# Fitting a minibinder to an alpha/beta hydrolase

The starting design is an 88-residue minibinder that lays a strand and a helix against its target, an alpha/beta hydrolase family protein from Eubacteriales, or possibly one domain of it. Every structure and outcome here is computed, and none has been measured.

Target sequence: MLFQTYGDRRNPAVLFFHAMGVTGASSEPIARYLQDRYFCILPTSTVYCEGQKYVSKADEVRQVEEYLKSQGVERLELVAASSIGADLAMAFLTGTKLPFIRK

Starting binder: SYDDDEDYDYVLIFEIGGQVFLVVLLRADHDRMLEVARDMARAFYLANGAKSEVTYDVYDVDDEDTGEVVYIEAESDGLIVEVYVYRR

Computed backbone of the complex, before any changes:
Amino acid sequence: MLFQTYGDRRNPAVLFFHAMGVTGASSEPIARYLQDRYFCILPTSTVYCEGQKYVSKADEVRQVEEYLKSQGVERLELVAASSIGADLAMAFLTGTKLPFIRK
Amino acid sequence: SYDDDEDYDYVLIFEIGGQVFLVVLLRADHDRMLEVARDMARAFYLANGAKSEVTYDVYDVDDEDTGEVVYIEAESDGLIVEVYVYRR
Repeated sequence: MLFQTYGDRRNPAVLFFHAMGVTGASSEPIARYLQDRYFCILPTSTVYCEGQKYVSKADEVRQVEEYLKSQGVERLELVAASSIGADLAMAFLTGTKLPFIRK
Repeated sequence: SYDDDEDYDYVLIFEIGGQVFLVVLLRADHDRMLEVARDMARAFYLANGAKSEVTYDVYDVDDEDTGEVVYIEAESDGLIVEVYVYRR
């Protein structure tokens, strides 16, 4: 899984889930205007990553969790998704063991 | 009615022309939820080249049957973004 980030790590963290047929870069135009107030994190599903294999939604969720831990992100302020990306966003929220949305 | 100082789990549904384009999930108090909704709507307008200041009309809904608590109408350059706010 590949990750793009925008903004200062000290800002409230925002996780974006992209739509089918695109990558995490599809959210960059919006993230550009949020980066002054938010730390935006834009993963690209393994489906669209060269040299990677998609296994399951649960495996995608684990990769996101591992990245967040590796970056010292202990809490998410919000999760955003394009309408199609909402499925993976919901799987993340129900499957994560980390208290990312709750204080 | 709800406590403005209390945090709730919110779902924000952003629509344009009756089509959903963004879903935002957050846990926040009422004022922070509104701030996030405005930040996201403003970012969308700027990303799409809006030149006018974004205006917001906020309506209390408090619909127990649907869970909708707030409706926000954002506008810039004649383009309307509707934000439906639900409490889970």

The binder's second strand pairs with a target strand, making backbone hydrogen bonds from V23 to target A81 and from L25 to target V79. Its first helix sets M40, A43, L46 and A47 against a largely hydrophobic patch formed by the target's F16, P29, I30, Y33 and L34. Earlier in that helix, binder R32 forms a salt bridge with target E77, while E35 and D39 pair with target R37.

Each mutant makes replacements in the best binder so far, called the parent sequence, and is compared with it.

## 1. Positions 22, 36 and 40

Problem: Would L to S at position 22, V to I at 36 and M to R at 40 make predicted binding worse or better?

Solution: Far worse. The mutant cannot be placed reliably on the target. In the parent sequence, M40 rests against target F16 and L34, so burying a charge there is a plausible cause, though the other replacements may contribute.

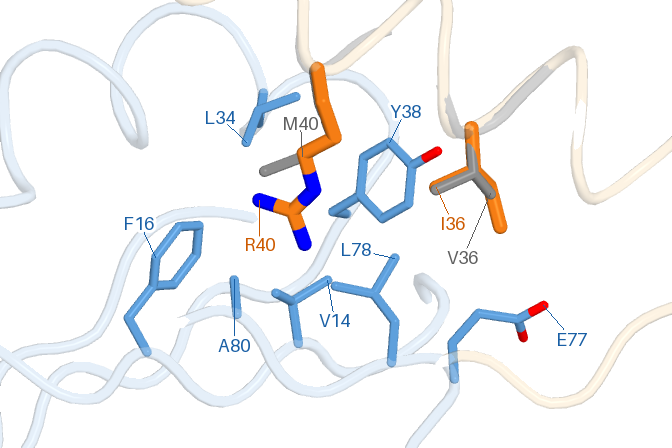
M40R and V36I overlaid on the starting pose near target F16, L34 and L78, with old side chains gray, new ones orange and target residues blue. Each close-up shows one of several predicted models, with close polar atoms joined by dashes; some don't hold up in repeat predictions, and the text doesn't count them.

## 2. Positions 26 and 32

Problem: Do L to M at position 26 and R to Y at 32 make the modelled binder stickier?

Solution: No, about equally sticky. Methionine keeps leucine's contact with target L78. Tyrosine gives up the salt bridge to target E77, but meets target R102 and removes a positive charge near target R37, effects that may cancel.

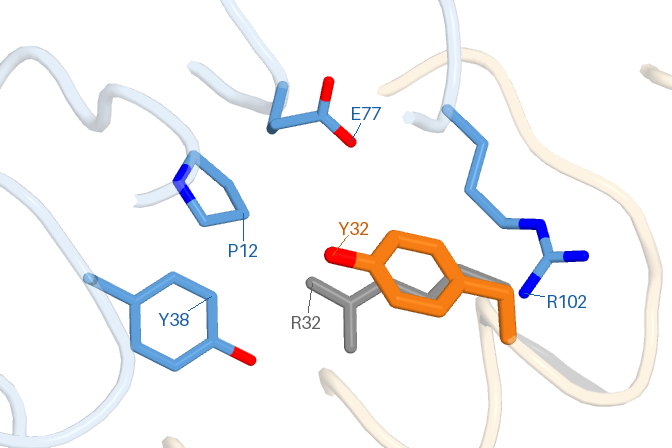
R32Y among target P12, Y38, E77 and R102.

## 3. Positions 39 and 46

Problem: Is the mutant with D to W at position 39 and L to I at 46 predicted to bind worse than the parent sequence?

Solution: Yes, far worse, and no dependable binding arrangement emerges. Tryptophan cannot reproduce D39's salt bridge to target R37 and may lose its hydrogen bond to target Y38. Isoleucine could also disturb the contact with target Y33.

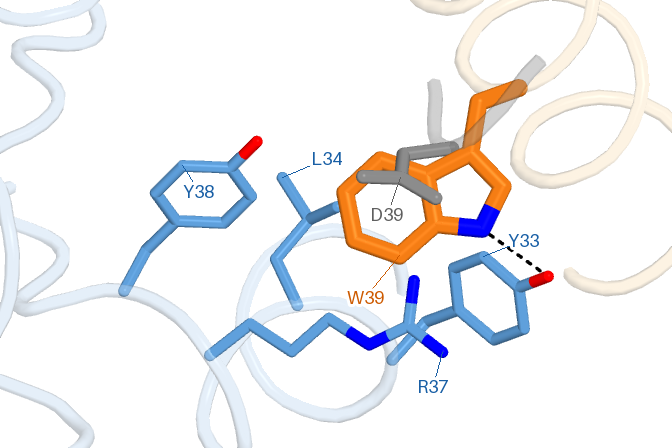
D39W beside target Y33, L34, R37 and Y38.

## 4. Positions 26 and 27

Problem: Would L to V at position 26 and R to D at 27 weaken or strengthen computed binding?

Solution: Neither. Valine still meets target L78, and aspartate keeps arginine's contact with target I101 while adding F100. Reversing the charge at position 27 appears to be tolerated.

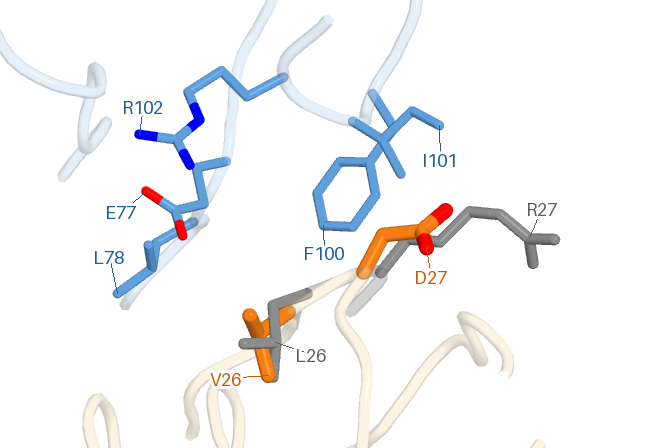
R27D and L26V with target L78, F100 and I101.

## 5. Positions 27, 46 and 52

Problem: Are R to P at position 27, L to R at 46 and S to D at 52 expected to make the binder stickier?

Solution: No, it stays about level. Proline loses target I101, and loop position 52 has no lasting contact either way. R46 still leans on target Y33, probably because arginine's hydrocarbon stem can stand in for leucine.

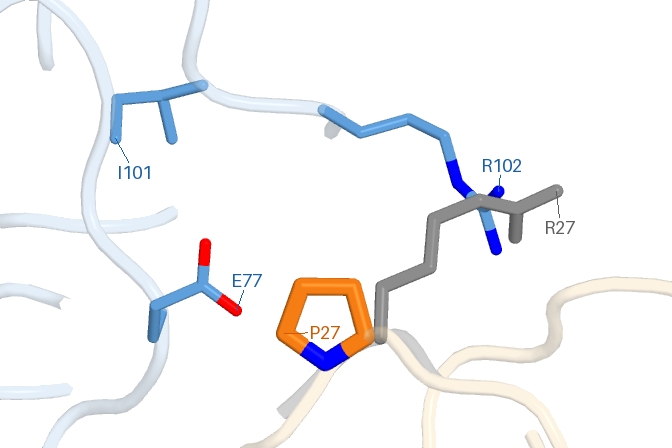
R27P near target E77, I101 and R102.

## 6. Positions 25 and 32

Problem: With L to Y at position 25 and R to K at 32, is predicted binding worse?

Solution: No, it's better. Tyrosine keeps the backbone hydrogen bond and extends side-chain contact from target L93 to V79 and M90. Lysine holds the salt bridge to target E77 without arginine's close approach to target R37. Broader packing or reduced repulsion could explain the gain, and both replacements enter the parent sequence.

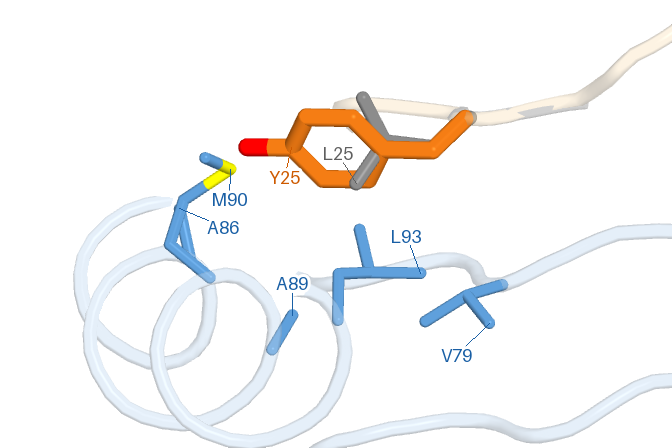
L25Y with target V79, M90 and L93.

## 7. Positions 26 and 35

Problem: Would L to P at position 26 and E to N at 35 make modelled binding worse or better?

Solution: Worse. Proline only grazes target L78, and its lack of a backbone NH generally suits strands poorly. Asparagine drops the salt bridge to target R37, and binder M40 loses target F16. Either replacement could be responsible.

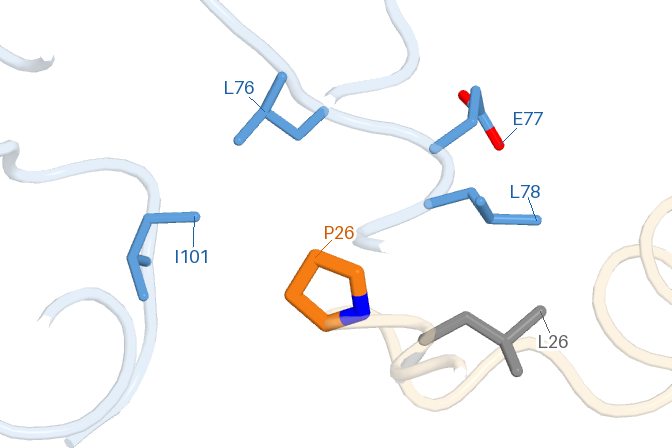
L26P alongside target L76, E77 and L78.

## 8. Positions 26, 32 and 40

Problem: Do L to M at position 26, K to R at 32 and M to I at 40 make the binder stickier in the prediction?

Solution: Yes, stickier, and this becomes the parent sequence. M26 and R32 retain target L78 and E77, respectively. Isoleucine loses methionine's contact with target F16 and only brushes L34, while binder L22 gains target A80. With other packing lost too, the contacts do not readily explain the improvement.

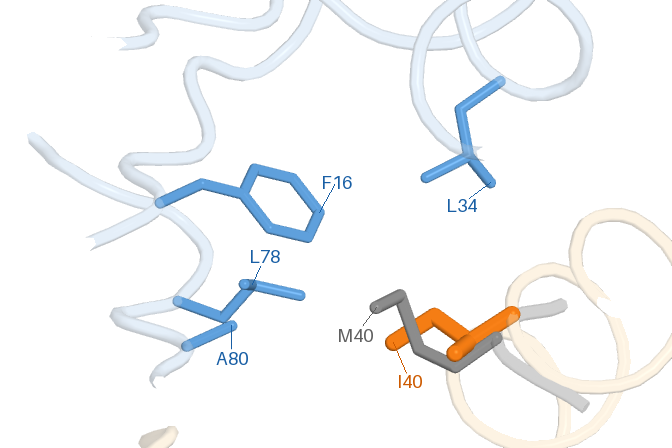
M40I among target F16, L34, L78 and A80.

## 9. Positions 23 and 45

Problem: Is the mutant with V to T at position 23 and Y to L at 45 computed to bind worse than the parent sequence?

Solution: No, it's better, and both replacements carry forward. Threonine keeps valine's backbone bond to target A81, and neither residue at 45 steadily touches the target. Elsewhere, binder L22 gains target F16 and binder V36 gains target E77, so the benefit may come indirectly from how the binder sits.

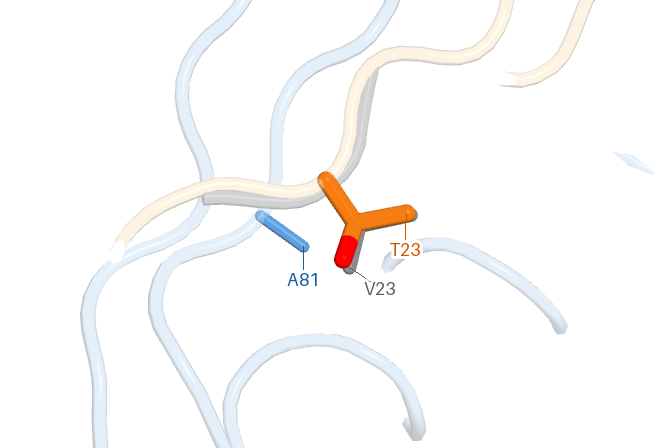
V23T opposite target A81.

## 10. Positions 7 and 36

Problem: Would D to N at position 7 and V to E at 36 leave predicted binding worse or better?

Solution: Worse. Loop position 7 still just skims target R102. Glutamate at 36 reaches target Y38 and L78 but puts a negative charge beside target E77, making repulsion a likely cause. Binder L22 also loses target F16.

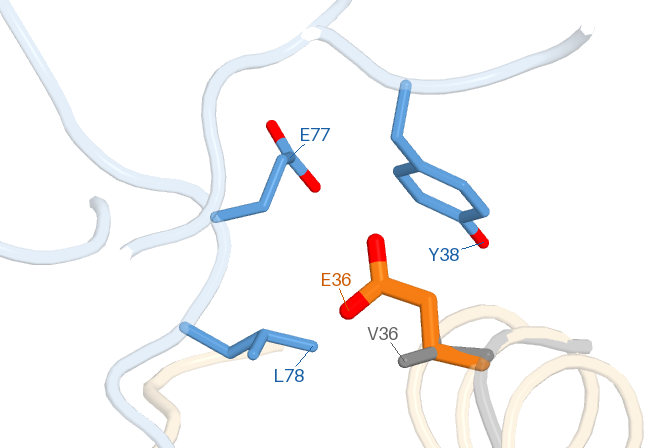
V36E with target Y38, E77 and L78.

## 11. Positions 7 and 42

Problem: Do D to L at position 7 and R to F at 42 make the modelled binder stickier?

Solution: No, about equally sticky. Leucine makes fuller contact with target R102, while phenylalanine loses arginine's faint touch on target Y33. Both positions seem peripheral.

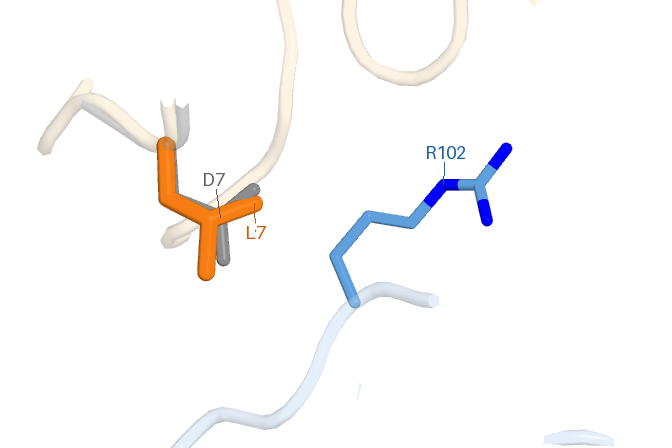
D7L beside target R102.

## 12. Positions 27 and 46

Problem: With R to T at position 27 and L to R at 46, is binding expected to be worse?

Solution: No, it's comparable. Threonine gives up arginine's contact with target F100 at little apparent cost. As in mutant 5, arginine at 46 preserves the contact with target Y33.

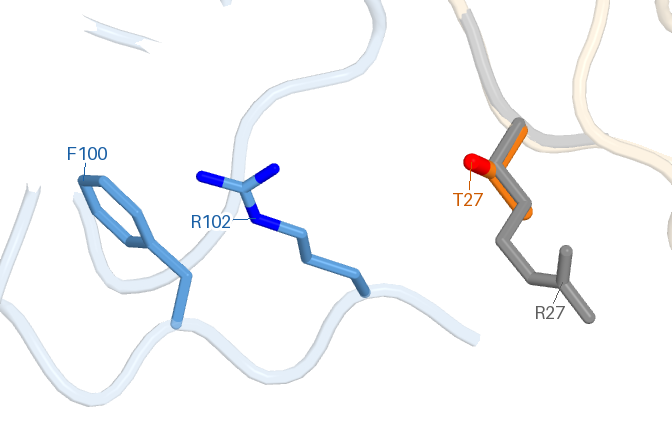
R27T near target F100 and R102.

## 13. Positions 23 and 47

Problem: Would T to V at position 23 and A to Y at 47 make computed binding worse or better?

Solution: Worse. The backbone bond from position 23 to target A81 survives, while position 47 keeps target P29 and trades Y33 for I30. Tyrosine may be too bulky where the helices meet, but undoing the earlier threonine replacement could also matter.

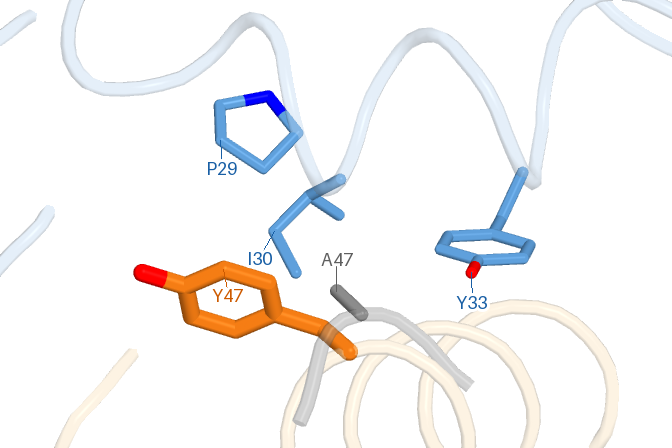
A47Y against target P29, I30 and Y33.

## 14. Positions 27, 43 and 47

Problem: Are R to D at position 27, A to F at 43 and A to W at 47 predicted to make the binder stickier?

Solution: No, far less sticky. Aspartate gains a salt bridge to target R102, but F43 loses target L34, W47 loses target Y33, and binder L22 leaves target F16 and A80. Since mutant 4 tolerates D27, the likelier cause is large rings displacing the binder where alanines allow a close fit.

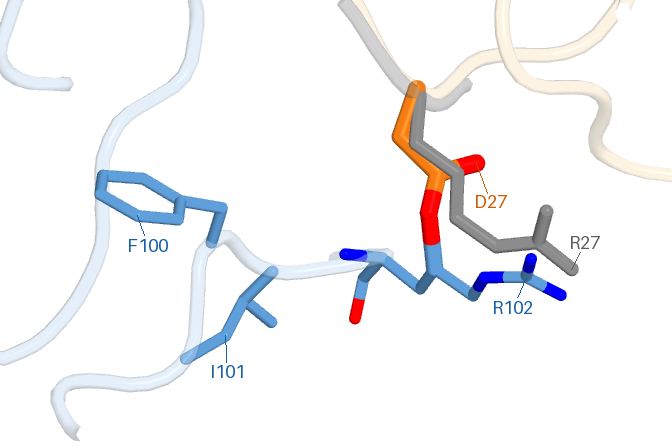
R27D with target F100, I101 and R102.

## 15. Positions 25 and 40

Problem: Is the mutant with Y to H at position 25 and I to L at 40 modelled as a worse binder than the parent sequence?

Solution: No, they're comparable. Histidine loses target M90 but retains L93 and the backbone bond to V79. Leucine meets target L34, as isoleucine does in the current parent sequence, suggesting some freedom in hydrophobic shape at 40.

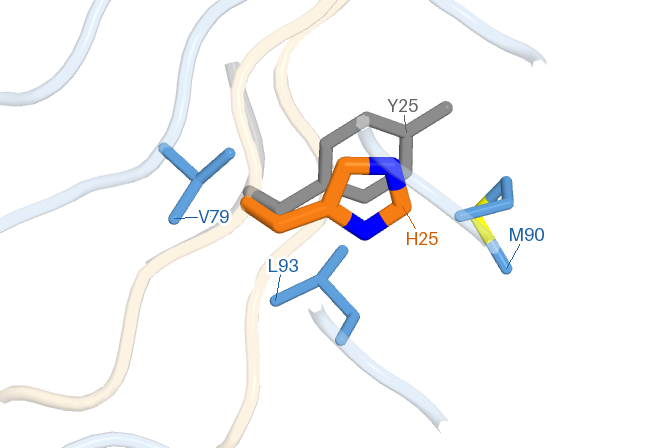
Y25H beside target V79, M90 and L93.

## 16. Positions 32 and 40

Problem: Would R to V at position 32 and I to V at 40 make expected binding worse or better?

Solution: Worse. The salt bridge to target E77 disappears, and the shorter V40 hardly reaches target L34. Mutant 2 loses that bridge without harm, so thinner packing may matter here, although its tyrosine also supplies a contact that V32 lacks.

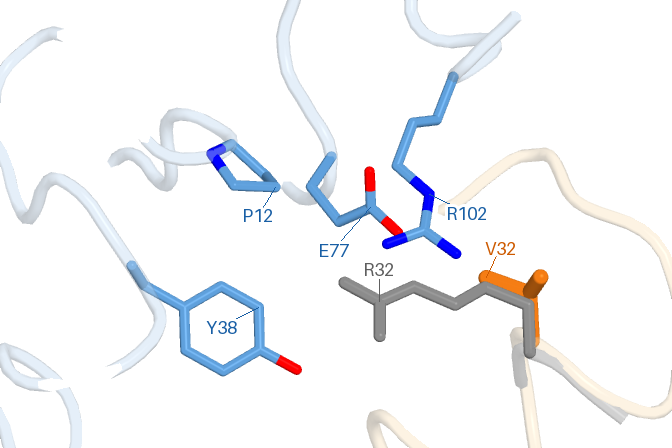
R32V among target P12, Y38, E77 and R102.

## 17. Positions 25 and 26

Problem: Do Y to W at position 25 and M to R at 26 make the computed binder stickier?

Solution: No, less sticky. Tryptophan spreads onto target V79, A81, A86 and A89, and arginine adds a salt bridge to target E77, which binder V36 no longer touches. These mostly richer contacts do not explain the result, though crowding or a partly buried charge might.

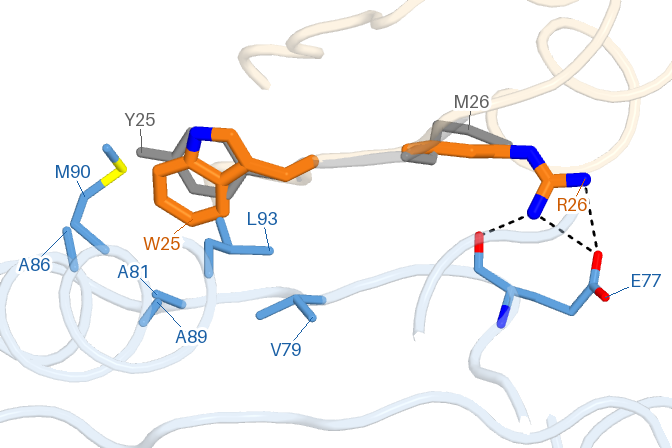
Y25W and M26R with target E77, V79, A86, M90 and L93.

## 18. Positions 43 and 46

Problem: With A to F at position 43 and L to I at 46, is predicted binding worse?

Solution: Yes, far worse. Phenylalanine trades target L34 for P29 and I30, isoleucine loses target Y33, and binder L22 leaves target F16 and A80. The resemblance to mutant 14 points toward bulk at 43, but I46 also appears in the poorly performing mutant 3.

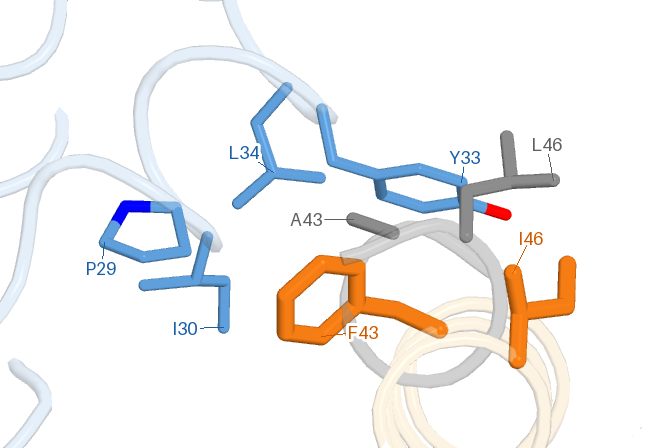
A43F and L46I facing target P29, I30, Y33 and L34.

## 19. Positions 7, 27 and 44

Problem: Would D to E at position 7, R to E at 27 and F to I at 44 weaken or strengthen modelled binding?

Solution: Neither. E7 hydrogen-bonds to the backbone of target K103, and E27 forms a salt bridge with target R102. Those gains may be offset as position 44 loosens its contact with target I30 and binder L22 loses target F16.

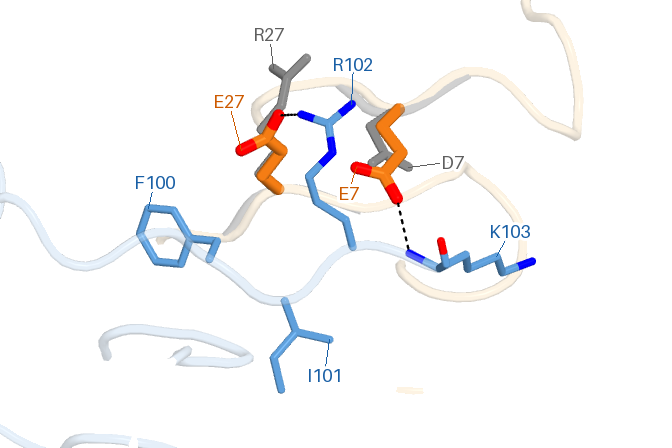
R27E and D7E near target F100, R102 and K103.

## What this target wants

The best design is mutant 9, predicted to bind far better than the start. It carries V to T at position 23, L to Y at 25, L to M at 26, M to I at 40 and Y to L at 45, with position 32 back to arginine.

Final binder: SYDDDEDYDYVLIFEIGGQVFLTVYMRADHDRMLEVARDIARAFLLANGAKSEVTYDVYDVDDEDTGEVVYIEAESDGLIVEVYVYRR

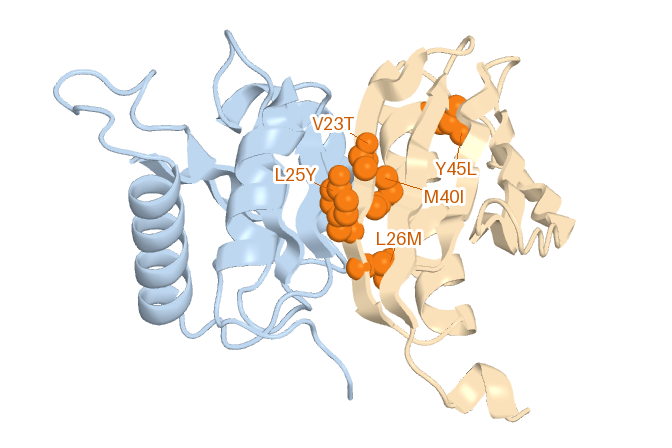
The final complex, with the target pale blue, the binder pale orange and side chains that differ from the start as orange spheres.

The predictions favor a binder strand whose positions 23 and 25 make backbone bonds to target A81 and V79. Hydrophobic side chains at 22, 24 and 26 cover target F16, L78 and A80, and a medium-sized ring at 25, tyrosine or histidine, meets target L93.

On the binder helix, they favor isoleucine or leucine at 40 against target L34, small alanines at 43 and 47, and leucine or arginine at 46 to reach target Y33. The best design also keeps acidic residues at 35 and 39 for target R37 and a positive residue at 32 for target E77. Binder positions 7 and 27 accept varied chemistry.

Because replacements come in groups, the warnings are inferences. The predictions argue against large aromatics at binder positions 39, 43 and 47, a negative charge at 36, arginine or a shortened side chain at 40, proline at 26, isoleucine at 46, and tryptophan at 25 paired with arginine at 26. Overall, they favor a close fit of strand and helix together over simply adding contacts.